Biochemist: The target is the ABM domain-containing protein from Malaciobacter, and the binder is a 63-residue minibinder.

Target sequence: MKTTVFIFATLHPKKDSFEKVSEIIKSIIDNTRKEVGCIEFNLYEDFEKKKLYLYEQWRDELSITKHFTYDYTLKAIANLKDYQEKETDVIKMKKIK
Starting binder, the first incumbent: MTLFQFIREHFRENLPELIEELGRDRVAAAGRQLQRQPEDPEMRRVVAEFARFLRAEGVLPPQ

Co-folded model of the target and the binder:
Amino acid sequence: MKTTVFIFATLHPKKDSFEKVSEIIKSIIDNTRKEVGCIEFNLYEDFEKKKLYLYEQWRDELSITKHFTYDYTLKAIANLKDYQEKETDVIKMKKIK
Amino acid sequence: MTLFQFIREHFRENLPELIEELGRDRVAAAGRQLQRQPEDPEMRRVVAEFARFLRAEGVLPPQ
């Protein structure tokens, strides 16, 4: 049986790049949500701390790997490089109860 | 972990199953498209490893 997987990702925009990082992620949300393995893909903001977060749920590990094979995903990752002060952090989680 | 470490580990762990599910042509197209995207050295390493796996599996032609 496949086990659903949760992702919590933290994006780190440069001081003047908060809106640009947000725009890049927004540009892939509709396509990502159409992926058959994507259950949830939501972007959150903390304006005070200038942080952006993704909370994601995927049907299985393979669904996540397939997400990284799509051109819109890879373009977004490449575009983010110049606007982040450090690399995106990823926590992979499984539901306990 | 960083996003690039995460991607690299996922491709390494799931490549045979990815080929089985998507088919060789779809995986090959993804591999070819990756070459033009990242300037980041870590992402280039992921792309190179992916291409190497695809050649070993006969998905991409030999160098």

Structures and outcomes here are all computed, not measured, so real binding could turn out differently. The first mutant is I7V+L18E+D40I, with two edits in binder helix 1 and one in a loop. How does it do?

Structural biologist: Predicted affinity is far lower, so the incumbent stays. In the incumbent, binder L18 lies against the target's L62, T65, K66 and T69, I7 touches F68, and D40 sits by K81. The model finds no reliable placement for the mutant, so new contacts can't be read. A likely factor is L18E, which puts a charge where a greasy side chain had been covering L62, though the three edits can't be separated.

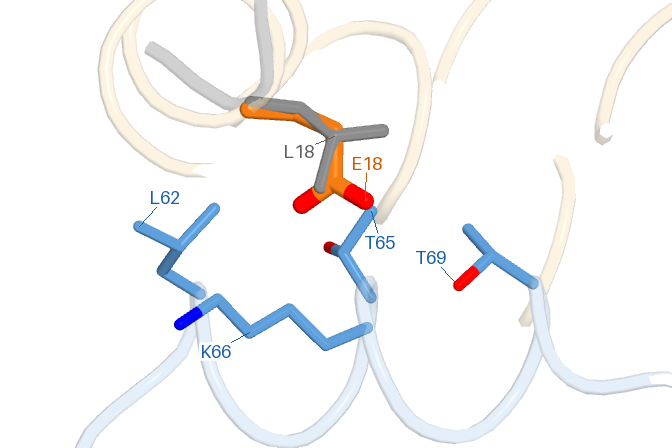
Close-up of L18E, with the old side chain in gray, the new one in orange and target residues L62, T65, K66 and T69 in blue. Only one of the repeated predictions is pictured each time, with dashes for its possible hydrogen bonds; a bond that most other predictions lack is treated as absent in the text.

Biochemist: Next is L3M+F4D, near the start of helix 1.

Structural biologist: Predicted affinity is lower, and neither edit is kept. L3 nestles among the target's F68, I77, T88 and V90 and pairs backbone to backbone with T88, while F4 covers I77 and E87. The mutant's pose is too uncertain to show what replaces this. F4D probably hurts, since it trades an aromatic ring for an acid beside the acidic E87.

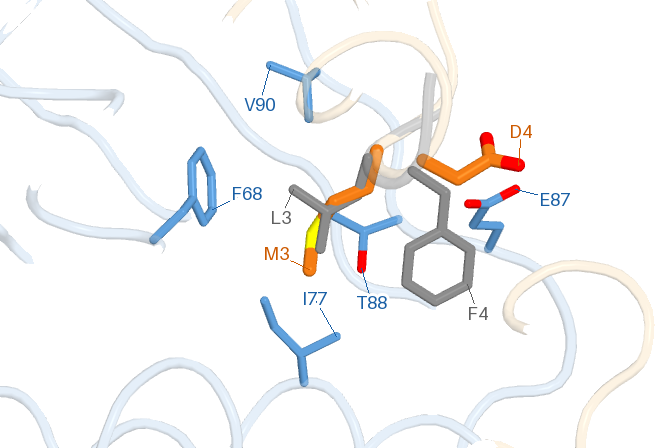
Close-up of L3M and F4D, old side chains gray and new ones orange, with target residues F68, I77, E87, T88 and V90 in blue.

Biochemist: What about F11N+Q37E, one edit in helix 1 and one in helix 2?

Structural biologist: Predicted affinity is far lower, and the incumbent holds. F11 rests on the target's T65, F68 and T69, whereas Q37 has only marginal contact with L74 and A78. The mutant again lacks a trustworthy pose. Losing the ring at position 11 for a small polar group may well matter, but Q37E came along with it.

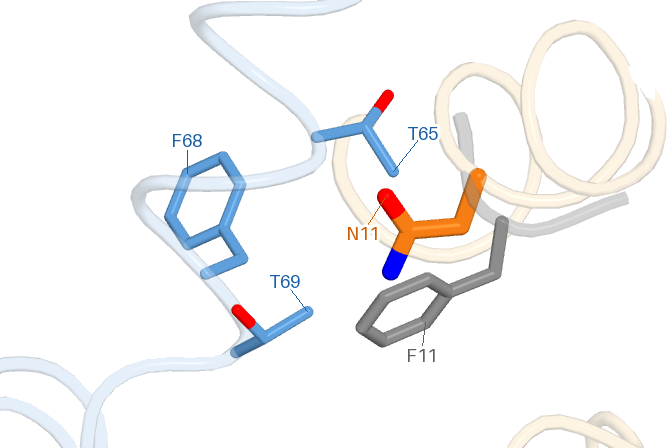
Close-up of F11N, old side chain gray and new one orange, with target residues T65, F68 and T69 in blue.

Biochemist: The next mutant is F6A+I7T+Q33L. The first two edits are in helix 1, the third in helix 2.

Structural biologist: Its predicted affinity is lower, so nothing changes in the incumbent. There, F6 reaches the target's I7, I64, F68, V90 and K92, binder I7 meets F68, and Q33 hydrogen-bonds to D71. No dependable pose emerges for the mutant. F6A would strip away most of a large nonpolar side chain, which plausibly accounts for part of the drop.

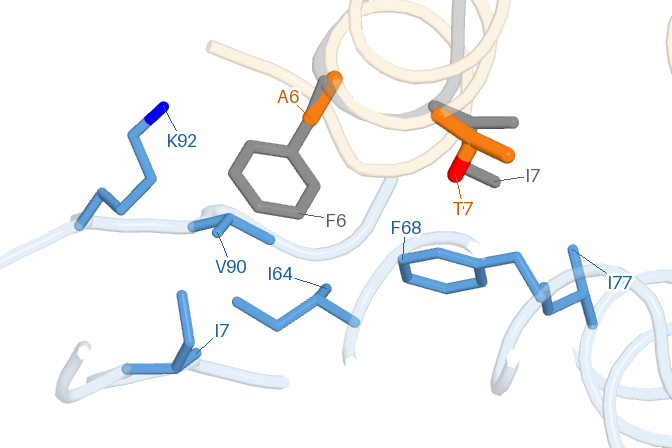
Close-up of F6A and I7T, old side chains gray and new ones orange, with target residues I7, I64, F68, I77, V90 and K92 in blue.

Biochemist: Then N14L+L34V, the first in helix 1 and the second in helix 2.

Structural biologist: Predicted affinity is lower, and the incumbent survives. N14 hydrogen-bonds to the target's T65, and L34 touches L74. The mutant's placement is unreliable, but leucine's side chain can't make the hydrogen bond that asparagine does, which may be one cost. L34V also trims a nonpolar contact, so the blame can't be assigned.

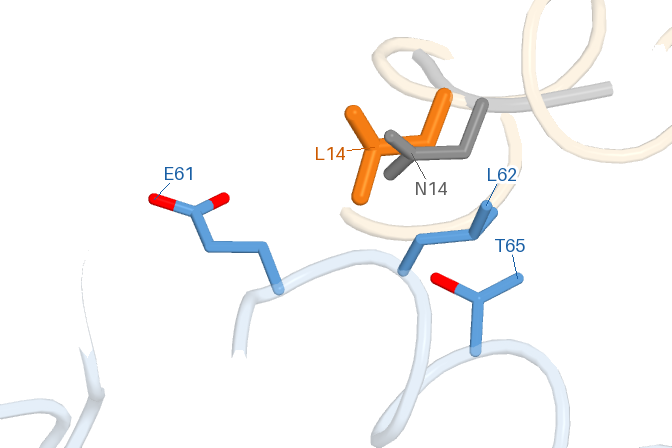
Close-up of N14L, old side chain gray and new one orange, with target residues E61, L62 and T65 in blue.

Biochemist: Now H10L+E21F+F50L. Positions 10 and 21 are in helix 1, and position 50 is in helix 3.

Structural biologist: Predicted affinity is far higher, and all three edits carry forward in a new incumbent. H10 had hydrogen bonds to the target's E61 and T65; L10 gives those up but touches E61, I64, T65 and F68. E21 had a salt bridge with K66, while F21 lies on L62 and K66. Position 50 has no lasting target contact either way. Q37 also picks up I77 and A78. The gain probably reflects more nonpolar contact, though no single edit can claim it.

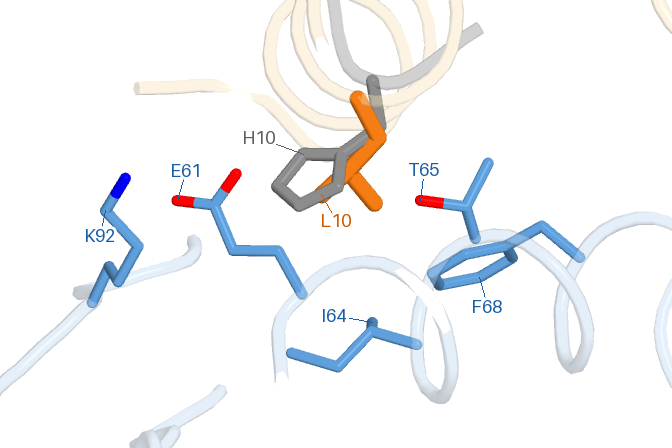
Close-up of H10L, old side chain gray and new one orange, with target residues E61, I64, T65, F68 and K92 in blue.

Biochemist: On that incumbent, the mutant is L10F+F11V+E17F, all in helix 1.

Structural biologist: Predicted affinity is far lower, so the three edits are dropped. L10 spans E61, I64, T65 and F68 on the target, F11 now touches only T65, and E17 forms a salt bridge with K2 while lying against L62. The model can't place the mutant with confidence. Phenylalanine at 17 can't keep that salt bridge, but the other two edits may count as much.

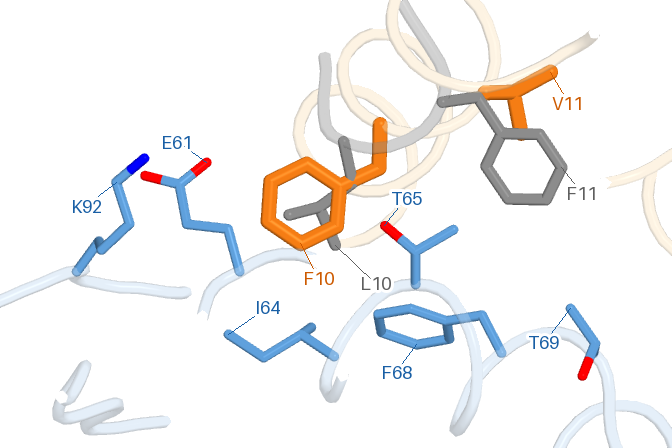
Close-up of L10F and F11V, old side chains gray and new ones orange, with target residues E61, I64, T65, F68, T69 and K92 in blue.

Biochemist: How does N14Y+L22R+R26N fare? Positions 14 and 22 are in helix 1, and 26 is in helix 2.

Structural biologist: Predicted affinity is essentially unchanged, so the incumbent is retained. Y14 exchanges N14's hydrogen bond to the target's T65 for one to E61. R22 hydrogen-bonds to T69 and also reaches Y70, where L22 only touched T69. R26 had slight contact with T69 and Y70, and N26 has none that lasts. Gains and losses may cancel here.

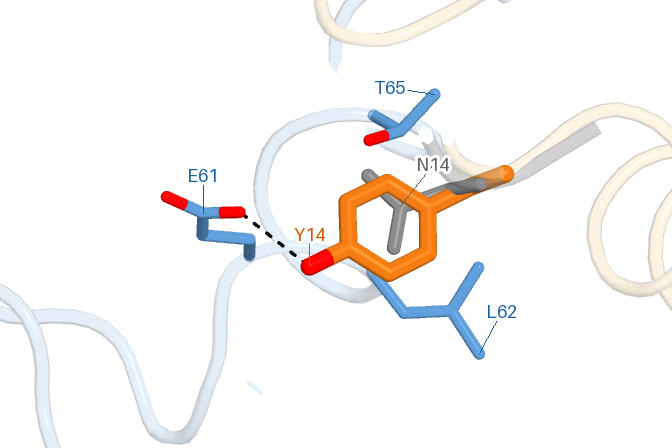
Close-up of N14Y, old side chain gray and new one orange, with target residues E61, L62 and T65 in blue.

Biochemist: N14Y returns in L3F+N14Y+Q37K.

Structural biologist: This time predicted affinity is far lower, and the incumbent stands. F3 keeps L3's contacts, including the backbone pairing with the target's T88, and adds E87. Y14 again bonds to E61. The clearest loss is at 37: Q37 hydrogen-bonds to the backbone of L74 and A78 and touches I77, while K37 has no steady contact. That loss may contribute, but it is not isolated.

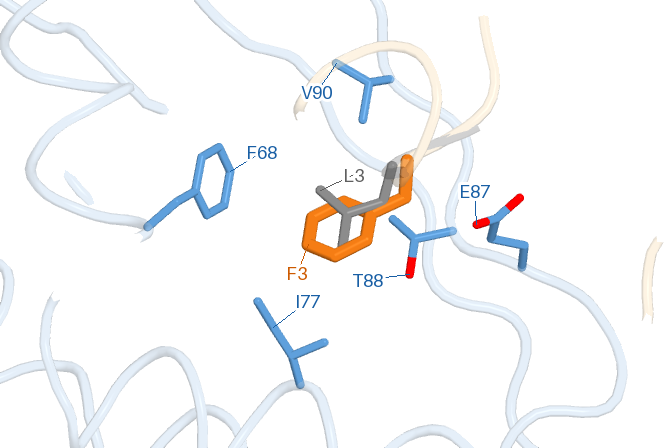
Close-up of L3F, old side chain gray and new one orange, with target residues F68, I77, E87, T88 and V90 in blue.

Biochemist: Next, L10V+A30Q, in helices 1 and 2.

Structural biologist: Predicted affinity is far lower, and neither edit is adopted. V10 still meets the target's E61 and F68, and its backbone hydrogen-bonds to T65, but contact with I64 is gone. Q30 only grazes T69, which A30 had touched properly. Q37 also loses I77 and A78. Valine is smaller than leucine, so it probably fills the site less well.

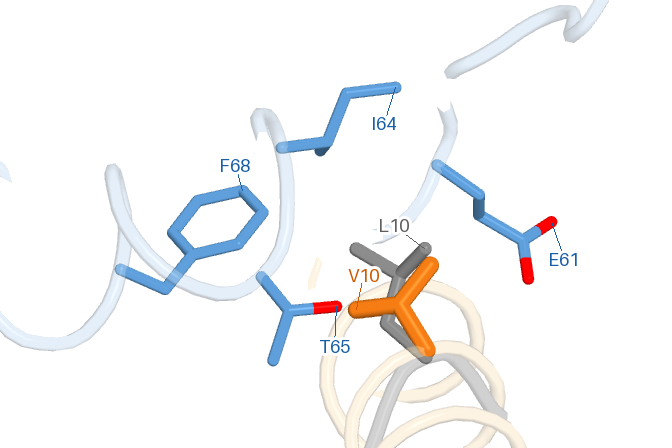
Close-up of L10V, old side chain gray and new one orange, with target residues E61, I64, T65 and F68 in blue.

Biochemist: And L3F+E13Q+F21M, all in helix 1?

Structural biologist: Predicted affinity is far lower, and the incumbent is unaltered. E13 sits near the target's E61, a like-charge pairing that E13Q removes, yet no benefit shows overall. F3 gains E87 but loses V90, and M21 touches the same L62 and K66 as F21. Elsewhere, E39 loses its salt bridge with K81. These contacts don't fully explain so large a drop.

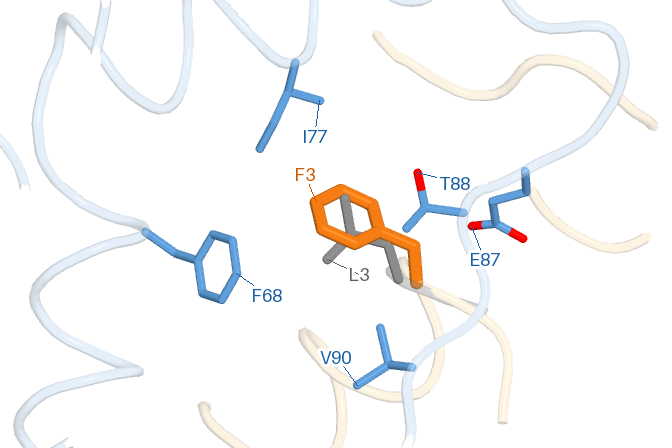
Close-up of L3F, old side chain gray and new one orange, with target residues F68, I77, E87, T88 and V90 in blue.

Biochemist: Position 10 comes up again in L10E+D25E+Q37E, with the other two edits in helix 2.

Structural biologist: Predicted affinity is far lower, so the edits go no further. E10 finds a salt bridge with the target's K92 and a hydrogen bond to T65, but it faces the like charge of E61 and no longer touches I64 or F68. E37 loses Q37's backbone hydrogen bonds. Position 25 makes no steady contact before or after. The acid beside E61 is a plausible cost.

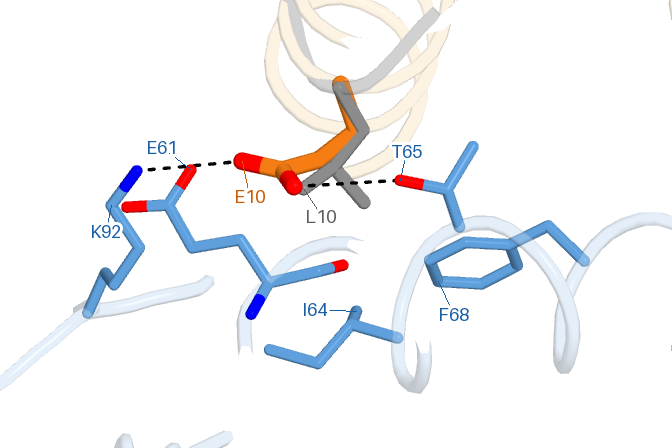
Close-up of L10E, old side chain gray and new one orange, with target residues E61, I64, T65, F68 and K92 in blue.

Biochemist: Now E9D+L22R, both in helix 1.

Structural biologist: Predicted affinity is higher, and both edits join the incumbent. L22 touched only the target's T69; R22 hydrogen-bonds to T69 and lies along K66 and Y70. Position 9 has no steady target contact in either form. Some contacts vanish elsewhere, including L18 with L62. The long, polar arginine probably helps by reaching more of the surface, but E9D was never tried apart from it.

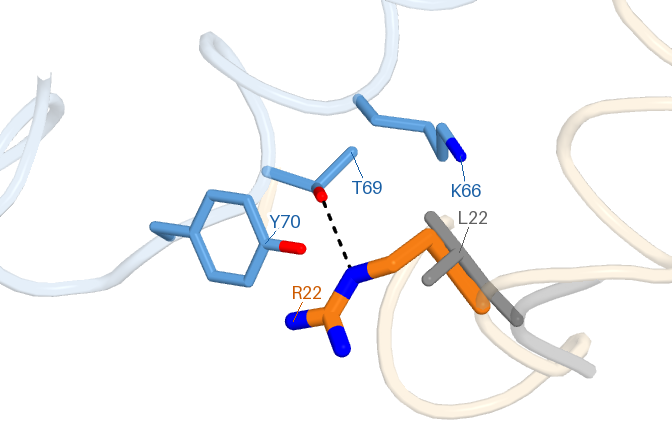
Close-up of L22R, old side chain gray and new one orange, with target residues K66, T69 and Y70 in blue.

Biochemist: With those two in place, consider E17Q+L18M, neighbors in helix 1.

Structural biologist: Predicted affinity is far lower, and the incumbent remains. Q17 still touches the target's L62 but loses E17's salt bridge with K2, as expected once the charge is gone. M18 keeps only T65, where L18 also covered K66 and T69. Either edit could be responsible.

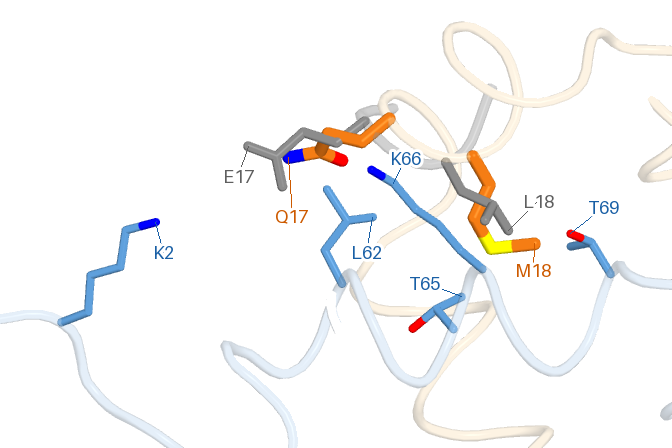
Close-up of L18M and E17Q, old side chains gray and new ones orange, with target residues K2, L62, T65, K66 and T69 in blue.

Biochemist: The next mutant, L3S+L10H+E17H, puts histidine back at position 10.

Structural biologist: Predicted affinity is far lower, and none of it is kept. S3 keeps the backbone pairing with the target's T88 and hydrogen-bonds to E87, but its side chain no longer covers F68, I77 or V90. H10 bonds to K92 and loses I64 and F68. H17 lacks the salt bridge with K2. The shared theme is probably lost nonpolar cover at 3 and 10.

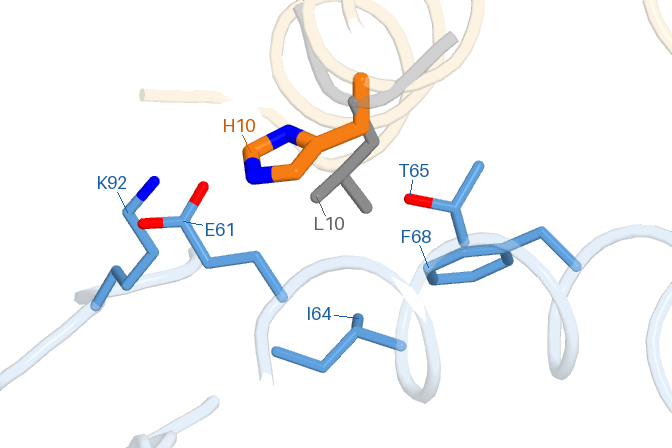
Close-up of L10H, old side chain gray and new one orange, with target residues E61, I64, T65, F68 and K92 in blue.

Biochemist: What of F4M+I7T+L10F, again all in helix 1?

Structural biologist: Predicted affinity is far lower, and the incumbent keeps its place. It has F4 on the target's I77 and E87, binder I7 on F68, and L10 across E61, I64, T65 and F68. The mutant yields no pose worth interpreting. I7T swaps a greasy side chain for a smaller, more polar one, a possible cost among three.

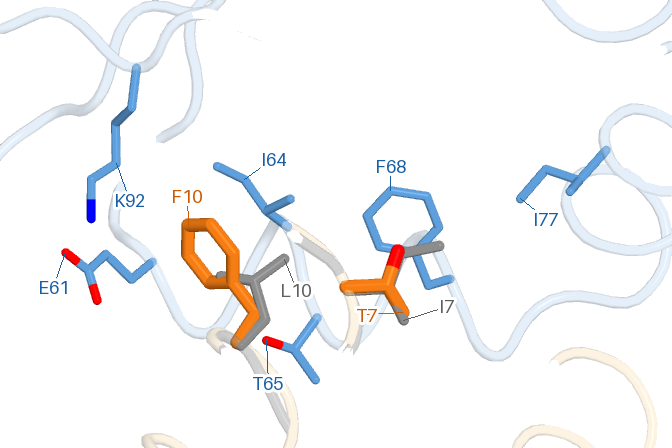
Close-up of L10F and I7T, old side chains gray and new ones orange, with target residues E61, I64, T65, F68, I77 and K92 in blue.

Biochemist: And I7V+L10T+E17Y?

Structural biologist: Predicted affinity is lower, so the incumbent is unchanged. V7 still touches the target's F68. T10 hydrogen-bonds to E61 and T65 but loses I64 and F68, and Y17 stays on L62 without the salt bridge to K2. Threonine's hydrogen bonds probably don't make up for leucine's nonpolar contact.

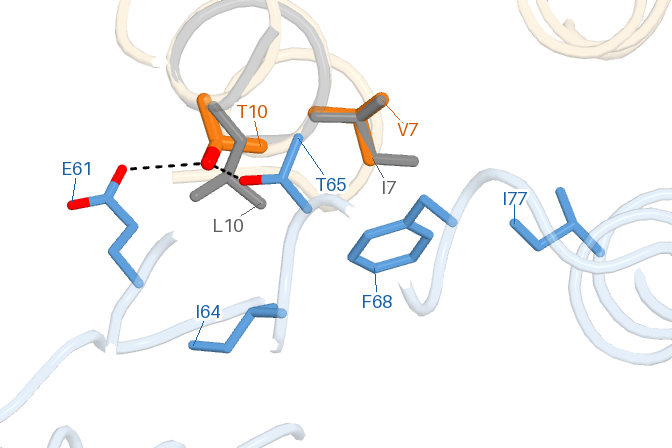
Close-up of L10T and I7V, old side chains gray and new ones orange, with target residues E61, I64, T65, F68 and I77 in blue.

Biochemist: Which design finishes as the best?

Structural biologist: The one carrying H10L, E21F, F50L, E9D and L22R, with predicted affinity far higher than the starting design's.

Final binder: MTLFQFIRDLFRENLPELIEFRGRDRVAAAGRQLQRQPEDPEMRRVVAELARFLRAEGVLPPQ

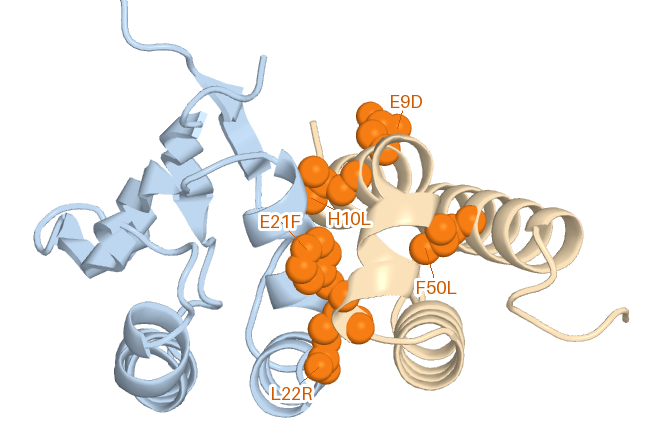
The whole final complex, with the target in pale blue, the binder in pale orange and the side chains that differ from the start as orange spheres.

Biochemist: So what does this target want from a binder?

Structural biologist: The predictions favor a nonpolar face on helix 1. Binder L3, F4, F6, I7 and L10 cover a patch built around the target's F68, with I64, I77 and V90 nearby. Leucine is the best choice seen at 10: phenylalanine, valine, glutamate, histidine and threonine all came in mutants with lower predicted affinity. At 3, methionine, phenylalanine and serine did no better. Each of those swaps had company, so these are preferences, not proofs.

Farther along the helix, F11 and L18 also look worth keeping, and F21 arrived with the large gain. Polar groups matter at the edges. E17 pairs with K2, and every mutant that replaced it scored lower, always alongside other edits. R22 suits the stretch around T69 and Y70, with one neutral result and one gain. N14 bonds to T65; tyrosine there gave mixed results. On helix 2, Q37 seems better left alone, since both lysine and glutamate accompanied losses.

What to avoid, on these predictions, is opening the nonpolar patch with small or polar side chains, placing an acid near E61 or E87 without a compensating partner, or assuming that a new hydrogen bond pays for lost nonpolar contact.